# Exploring a minibinder for an ENTH domain-containing protein

The target is an ENTH domain-containing protein from Euteleostomi.

Target sequence: MSTFIRRYSRYLNEKAMSYRLVAVDFTKMKRGIDGVMRTMSTEKLIKTLPIIQNQLDALLDFQANPNELTNGVINAAFVLLFKDSIRLFAAYNEGVINLLGED

Starting binder sequence: MSRRRRIRRRLRRLLRRFKRIRRRIARVFRRIFRVIFGSSSSSSEEISRKIEELVEELKSLYEMLKEIFREVEEILAQ

Backbone model:
């Protein structure tokens, strides 16, 4: 079995676990100045950011080798993971901005 | 200097550092995007090497973000 498939499954499991904990899909929530992460209370931020970290940890442990990308299913999954990582970093960054009390 | 002003100065330093890291992360994502969607002449081995290098840079920047979060937690716990 490809190490890519094993790592992708690990991310999906972590995403499912995170959703069960907070009932939020961080890749799909509203972003921006009025978004979920920008308007969250400090108390909730302290509890929420580590949950996003768990998903990012799983995603970044995933090292997609382009030589494995000759498989069309694996290539499509890699593109989805890349898009998810962008969205997760955006959510995490908005949370840190809120936590720092940005001006 | 009062405790309140000292804490505020620490948070401003963290915010400046965070903004620098955020810009670097954005640049890394743009480079990954160009490698995945823009490259047509590079070998698959060269593409793989570029992506691996960029992912390692992304990991390093992410660790710096986690350090900032830990520092903020410490300030707020006081």
């Amino acid at each position: 079995m490809s190490t890519f498939i094993r790592r992708y499954s690990r991310y999906l499991n972590e995403k499912a676990m995170s959703y069960r904990l907070v009932a939020v899909d961080f890749t799909k929530m509203k972003r921006g100045i009025d978004g979920v992460m920008r308007t969250m209370s400090t108390e909730k931020l302290i509890k929420t950011l580590p949950i996003i970290q768990n998903q990012l940890d799983a995603l970044l442990d995933f090292q997609a080798n382009p030589n494995e990308l000759t498989n069309g299913v694996i290539n499509a999954a890699f593109v989805l993971l890349f898009k998810d990582s962008i969205r997760l970093f955006a959510a995490y960054n908005e949370g840190v901005i809120n936590l720092l009390g940005e001006d | 200097m009062s405790r309140r002003r000292r804490i505020r100065r620490r948070l401003r330093r963290l915010l400046r550092r965070f903004k620098r890291i955020r810009r670097r992360i954005a640049r890394v994502f743009r480079r990954i995007f160009r490698v995945i969607f823009g490259s047509s002449s590079s070998s698959s081995e060269e593409i793989s090497r570029k992506i691996e290098e960029l992912v390692e840079e992304l990991k390093s920047l992410y660790e710096m973000l986690k350090e900032i979060f830990r520092e903020v937690e410490e300030i707020l716990a006081q």

All structures and binding outcomes described here come from computation, not measurement.

## 1. K to T at position 66

Replacing the binder's K with T at position 66 gives a mutant that ranks far worse than its parent, the starting design. K66 rests against target Q53 and forms a salt bridge with target D57. Threonine is short and uncharged, so losing that pairing is a plausible cause, although the mutant cannot be placed reliably on the target.

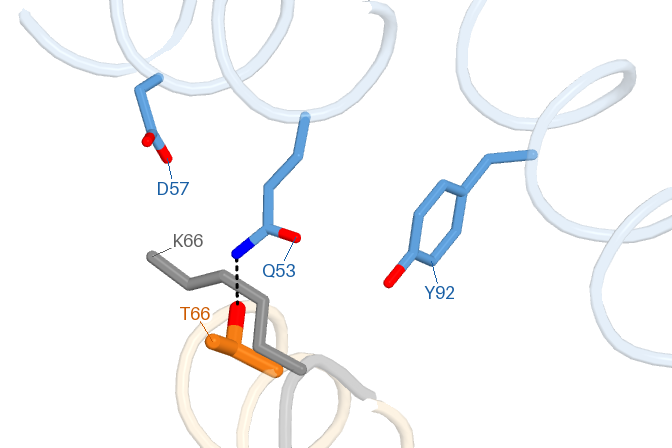
K to T at binder position 66, with the old side chain in gray, the new one in orange, and target Q53, D57 and Y92 in blue. Throughout, dashed lines are the polar contacts of just the one model drawn; the text counts only contacts that most of the models share.

## 2. Positions 5, 18 and 48

This mutant combines R to E at position 5, F to L at position 18 and S to A at position 48, and ranks far better. L18 keeps the hydrophobic contacts with target V96 and I97 but gives up N93 and L100. A48 adds target A64 to the existing contact with P66, while position 5 has no consistent partner in either form. Elsewhere, the binder gains contacts with target L69, F82 and I86 and loses others with F78 and F89.

No single replacement can take the credit. All three are carried forward in the new parent.

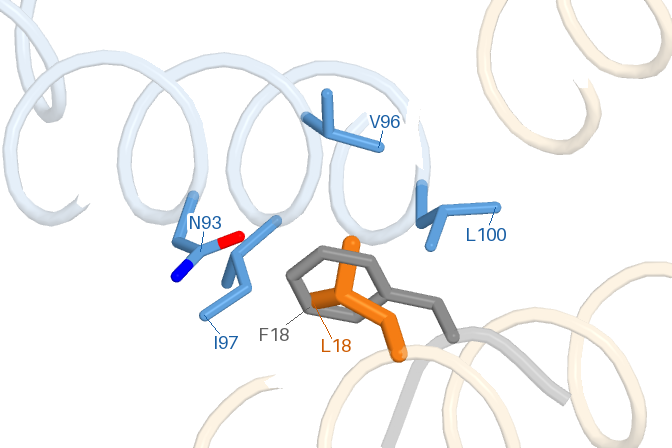
F to L at position 18, beside target N93, V96, I97 and L100.

## 3. I to A at position 25

With I to A at position 25, the design ranks far worse. Alanine still touches target F89, but its lone methyl group probably covers the ring less well than isoleucine does. Binder I21 picks up F89, while binder Y62 loses it.

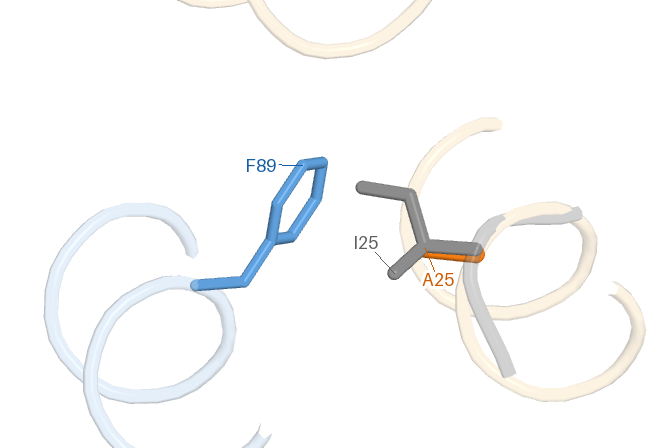
I to A at position 25, next to target F89.

## 4. K to A at position 66

K to A at position 66 ranks far worse than the parent. As with threonine, no trustworthy bound arrangement emerges. Both replacements remove a long, positive side chain, which suggests that reaching target Q53 and pairing with the negative D57 matter.

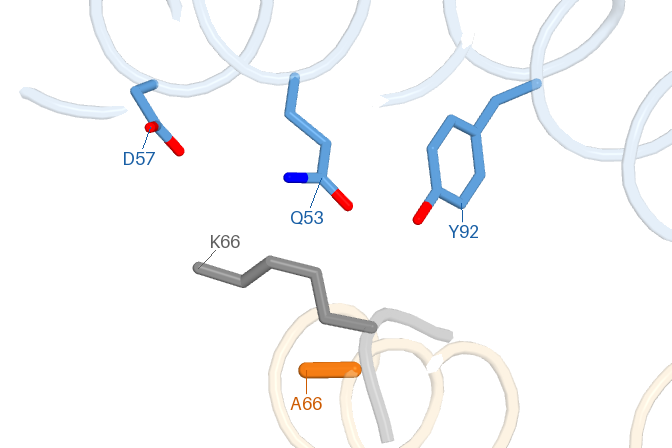
K to A at position 66, overlaid on the parent's pose, with target Q53, D57 and Y92.

## 5. Positions 29, 33 and 55

Together, F to S at position 29, F to K at position 33 and V to L at position 55 rank far worse. Binder F29 spans target F82, S85, I86 and F89, whereas serine reaches only I86. K33 loses the contacts with target F82 and I86, and L55 adds target F62 and Q63. The salt bridge to target D57 also disappears. Stripping two rings from a hydrophobic patch is a likely cost, but the three effects cannot be separated.

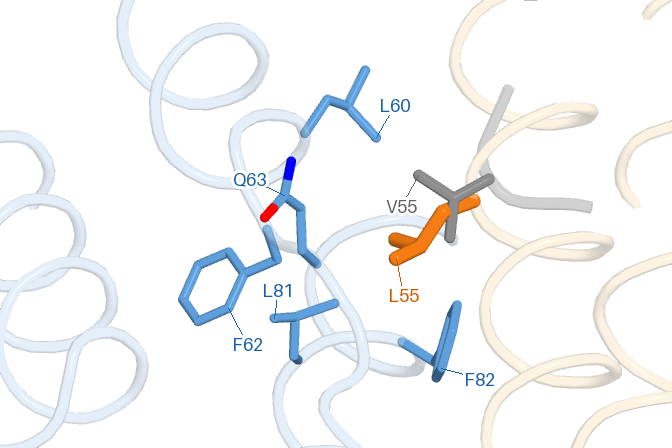
V to L at position 55, among target L60, F62, Q63, L81 and F82.

## 6. S to E at position 44

The mutant with S to E at position 44 ranks worse. Glutamate keeps the contact with target P66 and extends to T70. However, binder F29 loses target F82, and binder K59 loses its hydrogen bond to the backbone of target L60. The longer, charged side chain may disturb how the binder sits.

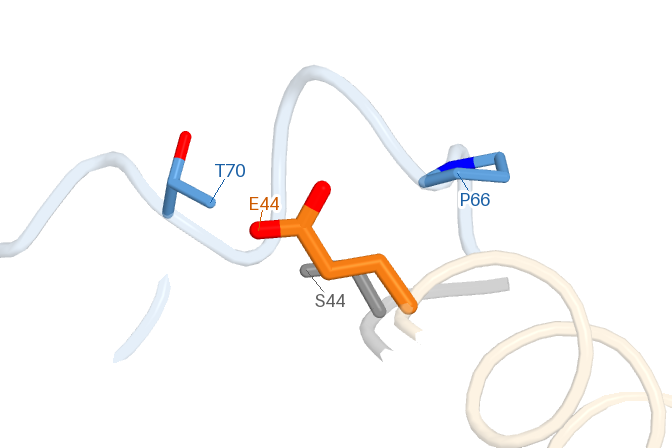
S to E at position 44, near target P66 and T70.

## 7. I to V at position 32

Changing I to V at position 32 makes the design rank worse. Both residues touch target F82, and binder F33 even gains target K83, so the contacts offer no clear explanation. Valine, one carbon smaller, may fit less snugly.

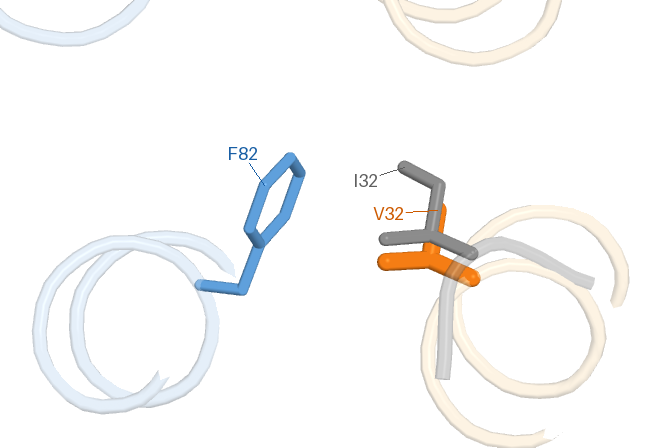
I to V at position 32, against target F82.

## 8. E to R at position 52

E to R at position 52 ranks better. Glutamate only grazes target Q63 and A64, whereas arginine forms a hydrogen bond to the backbone of A64. Loops often leave backbone carbonyls exposed, and arginine can donate a hydrogen bond to them where a charged glutamate cannot, which may explain the gain. This mutant becomes the parent.

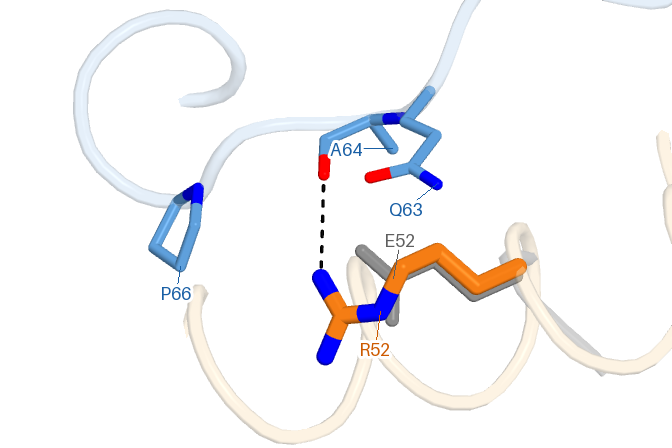
E to R at position 52, alongside target Q63, A64 and P66.

## 9. L to K at position 18

A replacement of L to K at position 18 ranks far worse. Leucine lies against target V96 and I97, while the lysine mutant's placement is too uncertain to interpret. Putting a charge against these nonpolar side chains probably costs it favorable interactions with water and offers little in return.

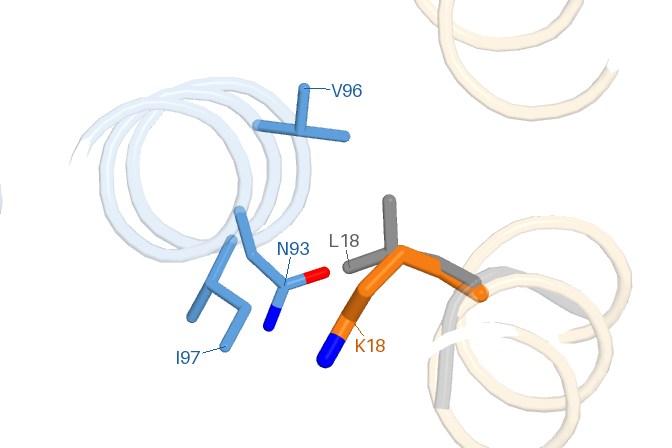
L to K at position 18, with target N93, V96 and I97.

## 10. Positions 32, 62 and 69

Combining I to M at position 32, Y to F at position 62 and F to W at position 69 yields a mutant that ranks far worse. M32 still meets target F82, and W69 retains target I46, L49, P50 and L99. Binder F62 keeps a ring against target L56, L60 and F89, but without the hydroxyl it loses the hydrogen bonds to target D57 and the Q53 backbone. That loss is a reasonable suspect, though flexible methionine or bulky tryptophan could contribute.

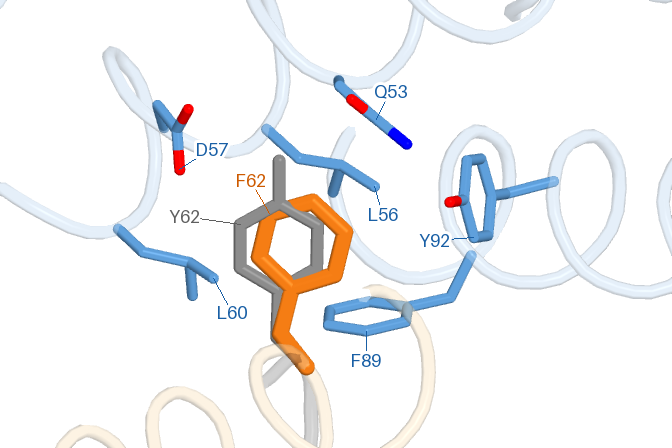
Y to F at position 62, surrounded by target Q53, L56, D57, L60, F89 and Y92.

## 11. Positions 33, 45 and 62

This mutant carries F to W at position 33, E to L at position 45 and Y to N at position 62, and it ranks worse. Where F33 covers target V79, F82, K83 and I86, tryptophan merely brushes V79. L45 has little contact left with target P66. N62 preserves a hydrogen bond to target D57 but no longer reaches Q53 or L56, and binder R52 and K59 lose their hydrogen bonds to the target backbone. Any of these losses could matter.

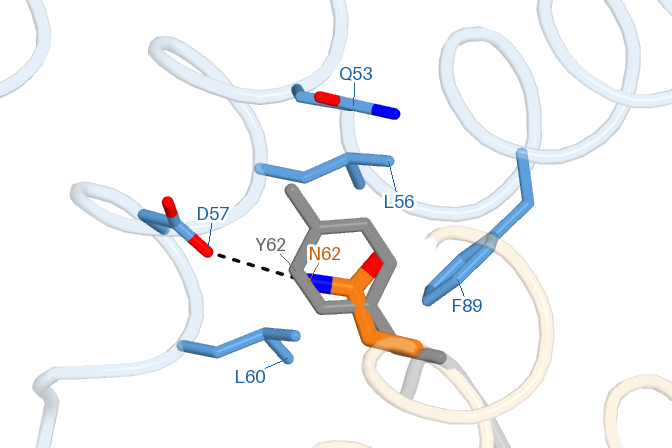
Y to N at position 62, with target Q53, L56, D57, L60 and F89.

## 12. L to E at position 14

After L to E at position 14, the design ranks about the same. Leucine's contact with target L100 becomes marginal with glutamate, and binder F69 loses target I46. Position 14 may lie near enough to the rim for a charge to stay in water. The parent keeps L14.

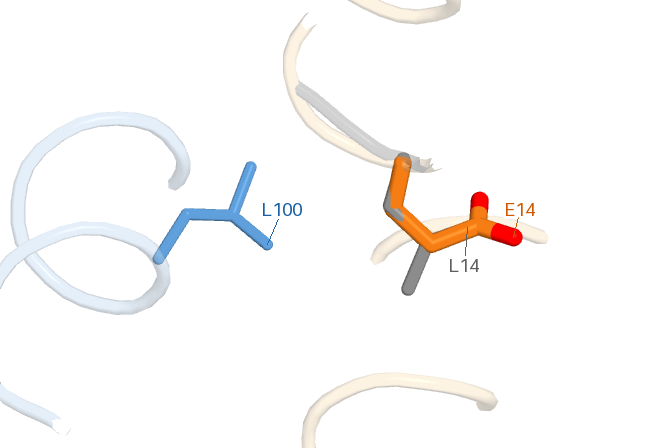
L to E at position 14, beside target L100.

## 13. Positions 45, 59 and 76

E to Q at position 45, K to A at position 59 and L to M at position 76 together rank far worse. Q45 still meets target P66, and position 76 remains at the fringe near target T42 and I46. The clearest change is at A59, which loses the backbone hydrogen bond and most of the packing with target L60. Binder L58 also leaves that residue. Uncovering L60 may be the cost, but no mutant tests position 59 alone.

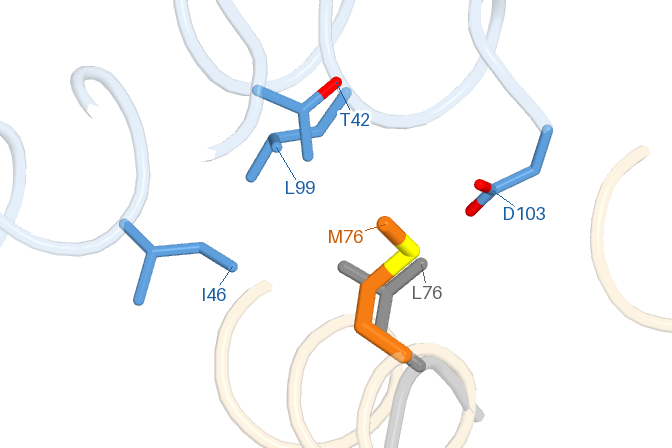
L to M at position 76, near target T42, I46, L99 and D103.

## 14. I to Y at position 47

I to Y at position 47 leaves the ranking essentially unchanged. Tyrosine keeps the contact with target L69 and adds a hydrogen bond to N75. Other binder residues gain target T70 and F78, while binder F33 loses target I86 and binder V55 loses target F82. These changes may cancel, and the replacement is not kept.

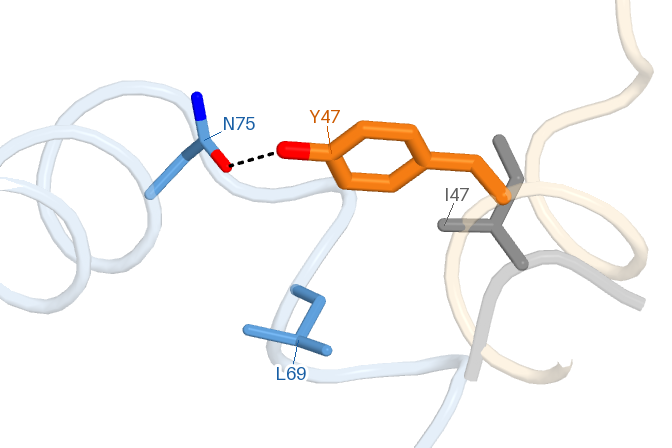
I to Y at position 47, with target L69 and N75.

## 15. F to L at position 29

The design ranks worse with F to L at position 29. Leucine holds on to target F82 and I86 but loses S85 and F89. Hydrophobic character alone seems insufficient here, perhaps because a flat ring spans this stretch of helix better than a branched chain.

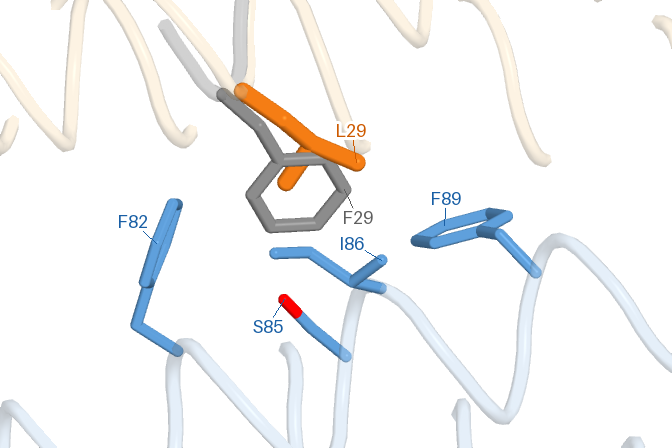
F to L at position 29, facing target F82, S85, I86 and F89.

## 16. Positions 18, 22 and 45

With L to S at position 18, R to Y at position 22 and E to K at position 45, the mutant ranks far worse. Y22 adds target F89 and A90 to the contact with N93, and K45 stays against target P66. S18, however, loses target I97 and only skims N93, V96 and L100. A need for a hydrophobic residue at position 18 would fit the lysine result too, although serine is not tested alone.

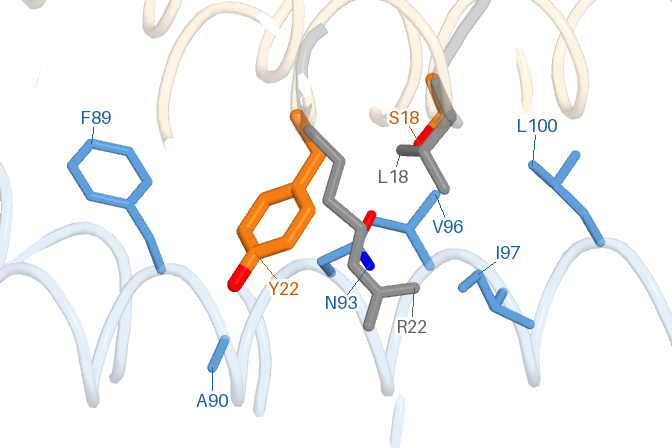
R to Y at position 22 and L to S at position 18, with target F89, A90, N93, V96, I97 and L100.

## 17. F to H at position 29

The F to H replacement at position 29 ranks better. Histidine keeps a flat ring against target S85, I86 and F89 and adds a hydrogen bond to S85. Pairing with this polar spot in a hydrophobic patch appears to outweigh losing the contact with target F82 and binder K59's hydrogen bond to target L60. H29 is carried into the new parent.

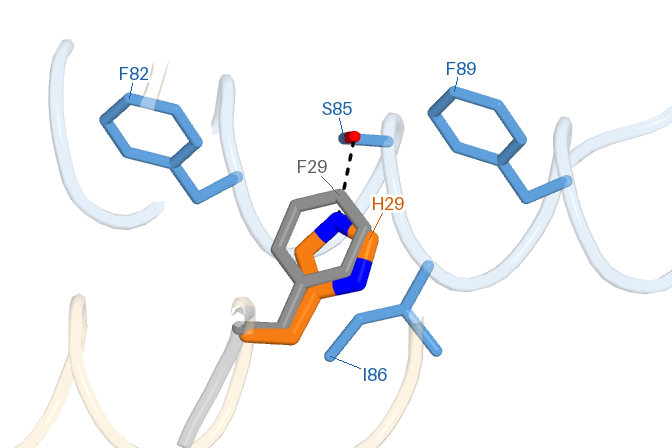
F to H at position 29, facing target F82, S85, I86 and F89.

## 18. F to Y at position 33

F to Y at position 33 ranks about level with the parent. Tyrosine retains target F82 but gives up V79, K83 and I86. Among other shifts, binder H29 gains target F82, and binder I36 and I51 gain target F78, which may compensate. The parent keeps F33.

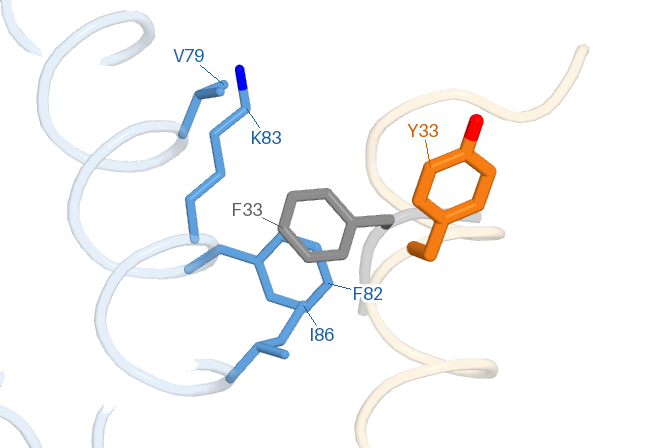
F to Y at position 33, among target V79, F82, K83 and I86.

## The resulting design

The best design overall is mutant 17, which ranks far better than the start and has a confidently predicted interface. It carries R to E at position 5, F to L at position 18, F to H at position 29, S to A at position 48 and E to R at position 52.

Its sequence: MSRRERIRRRLRRLLRRLKRIRRRIARVHRRIFRVIFGSSSSSSEEIARKIRELVEELKSLYEMLKEIFREVEEILAQ

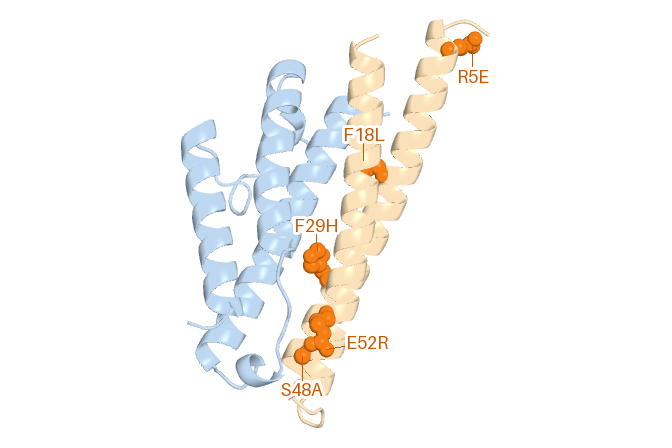
The whole complex, with the target in pale blue, the binder in pale orange and the side chains that differ from the start as orange spheres.

## What this target wants from a binder

On the binder's first helix, the predictions favor substantial hydrophobic side chains: L18 against target V96 and I97, I25 against target F89, and I32 against target F82. At position 29 they favor a ring, especially histidine, which can hydrogen bond to target S85.

On the second helix, they favor K66 for its salt bridge with target D57, and R52 as a long hydrogen bond donor to the backbone of target A64. Binder Y62, with its bonds to target Q53 and D57, also looks worth keeping. So do K59 over target L60 and a small A48 beside target P66, though the evidence for all three comes from combined replacements.

The predictions disfavor shortening and neutralizing K66, shrinking I25 or I32, making position 18 polar, and placing glutamate at position 44. Binder positions 14, 33 and 47 tolerate the single replacements tried. An added contact does not by itself improve predicted binding, so each one needs weighing against what the rest of the interface loses.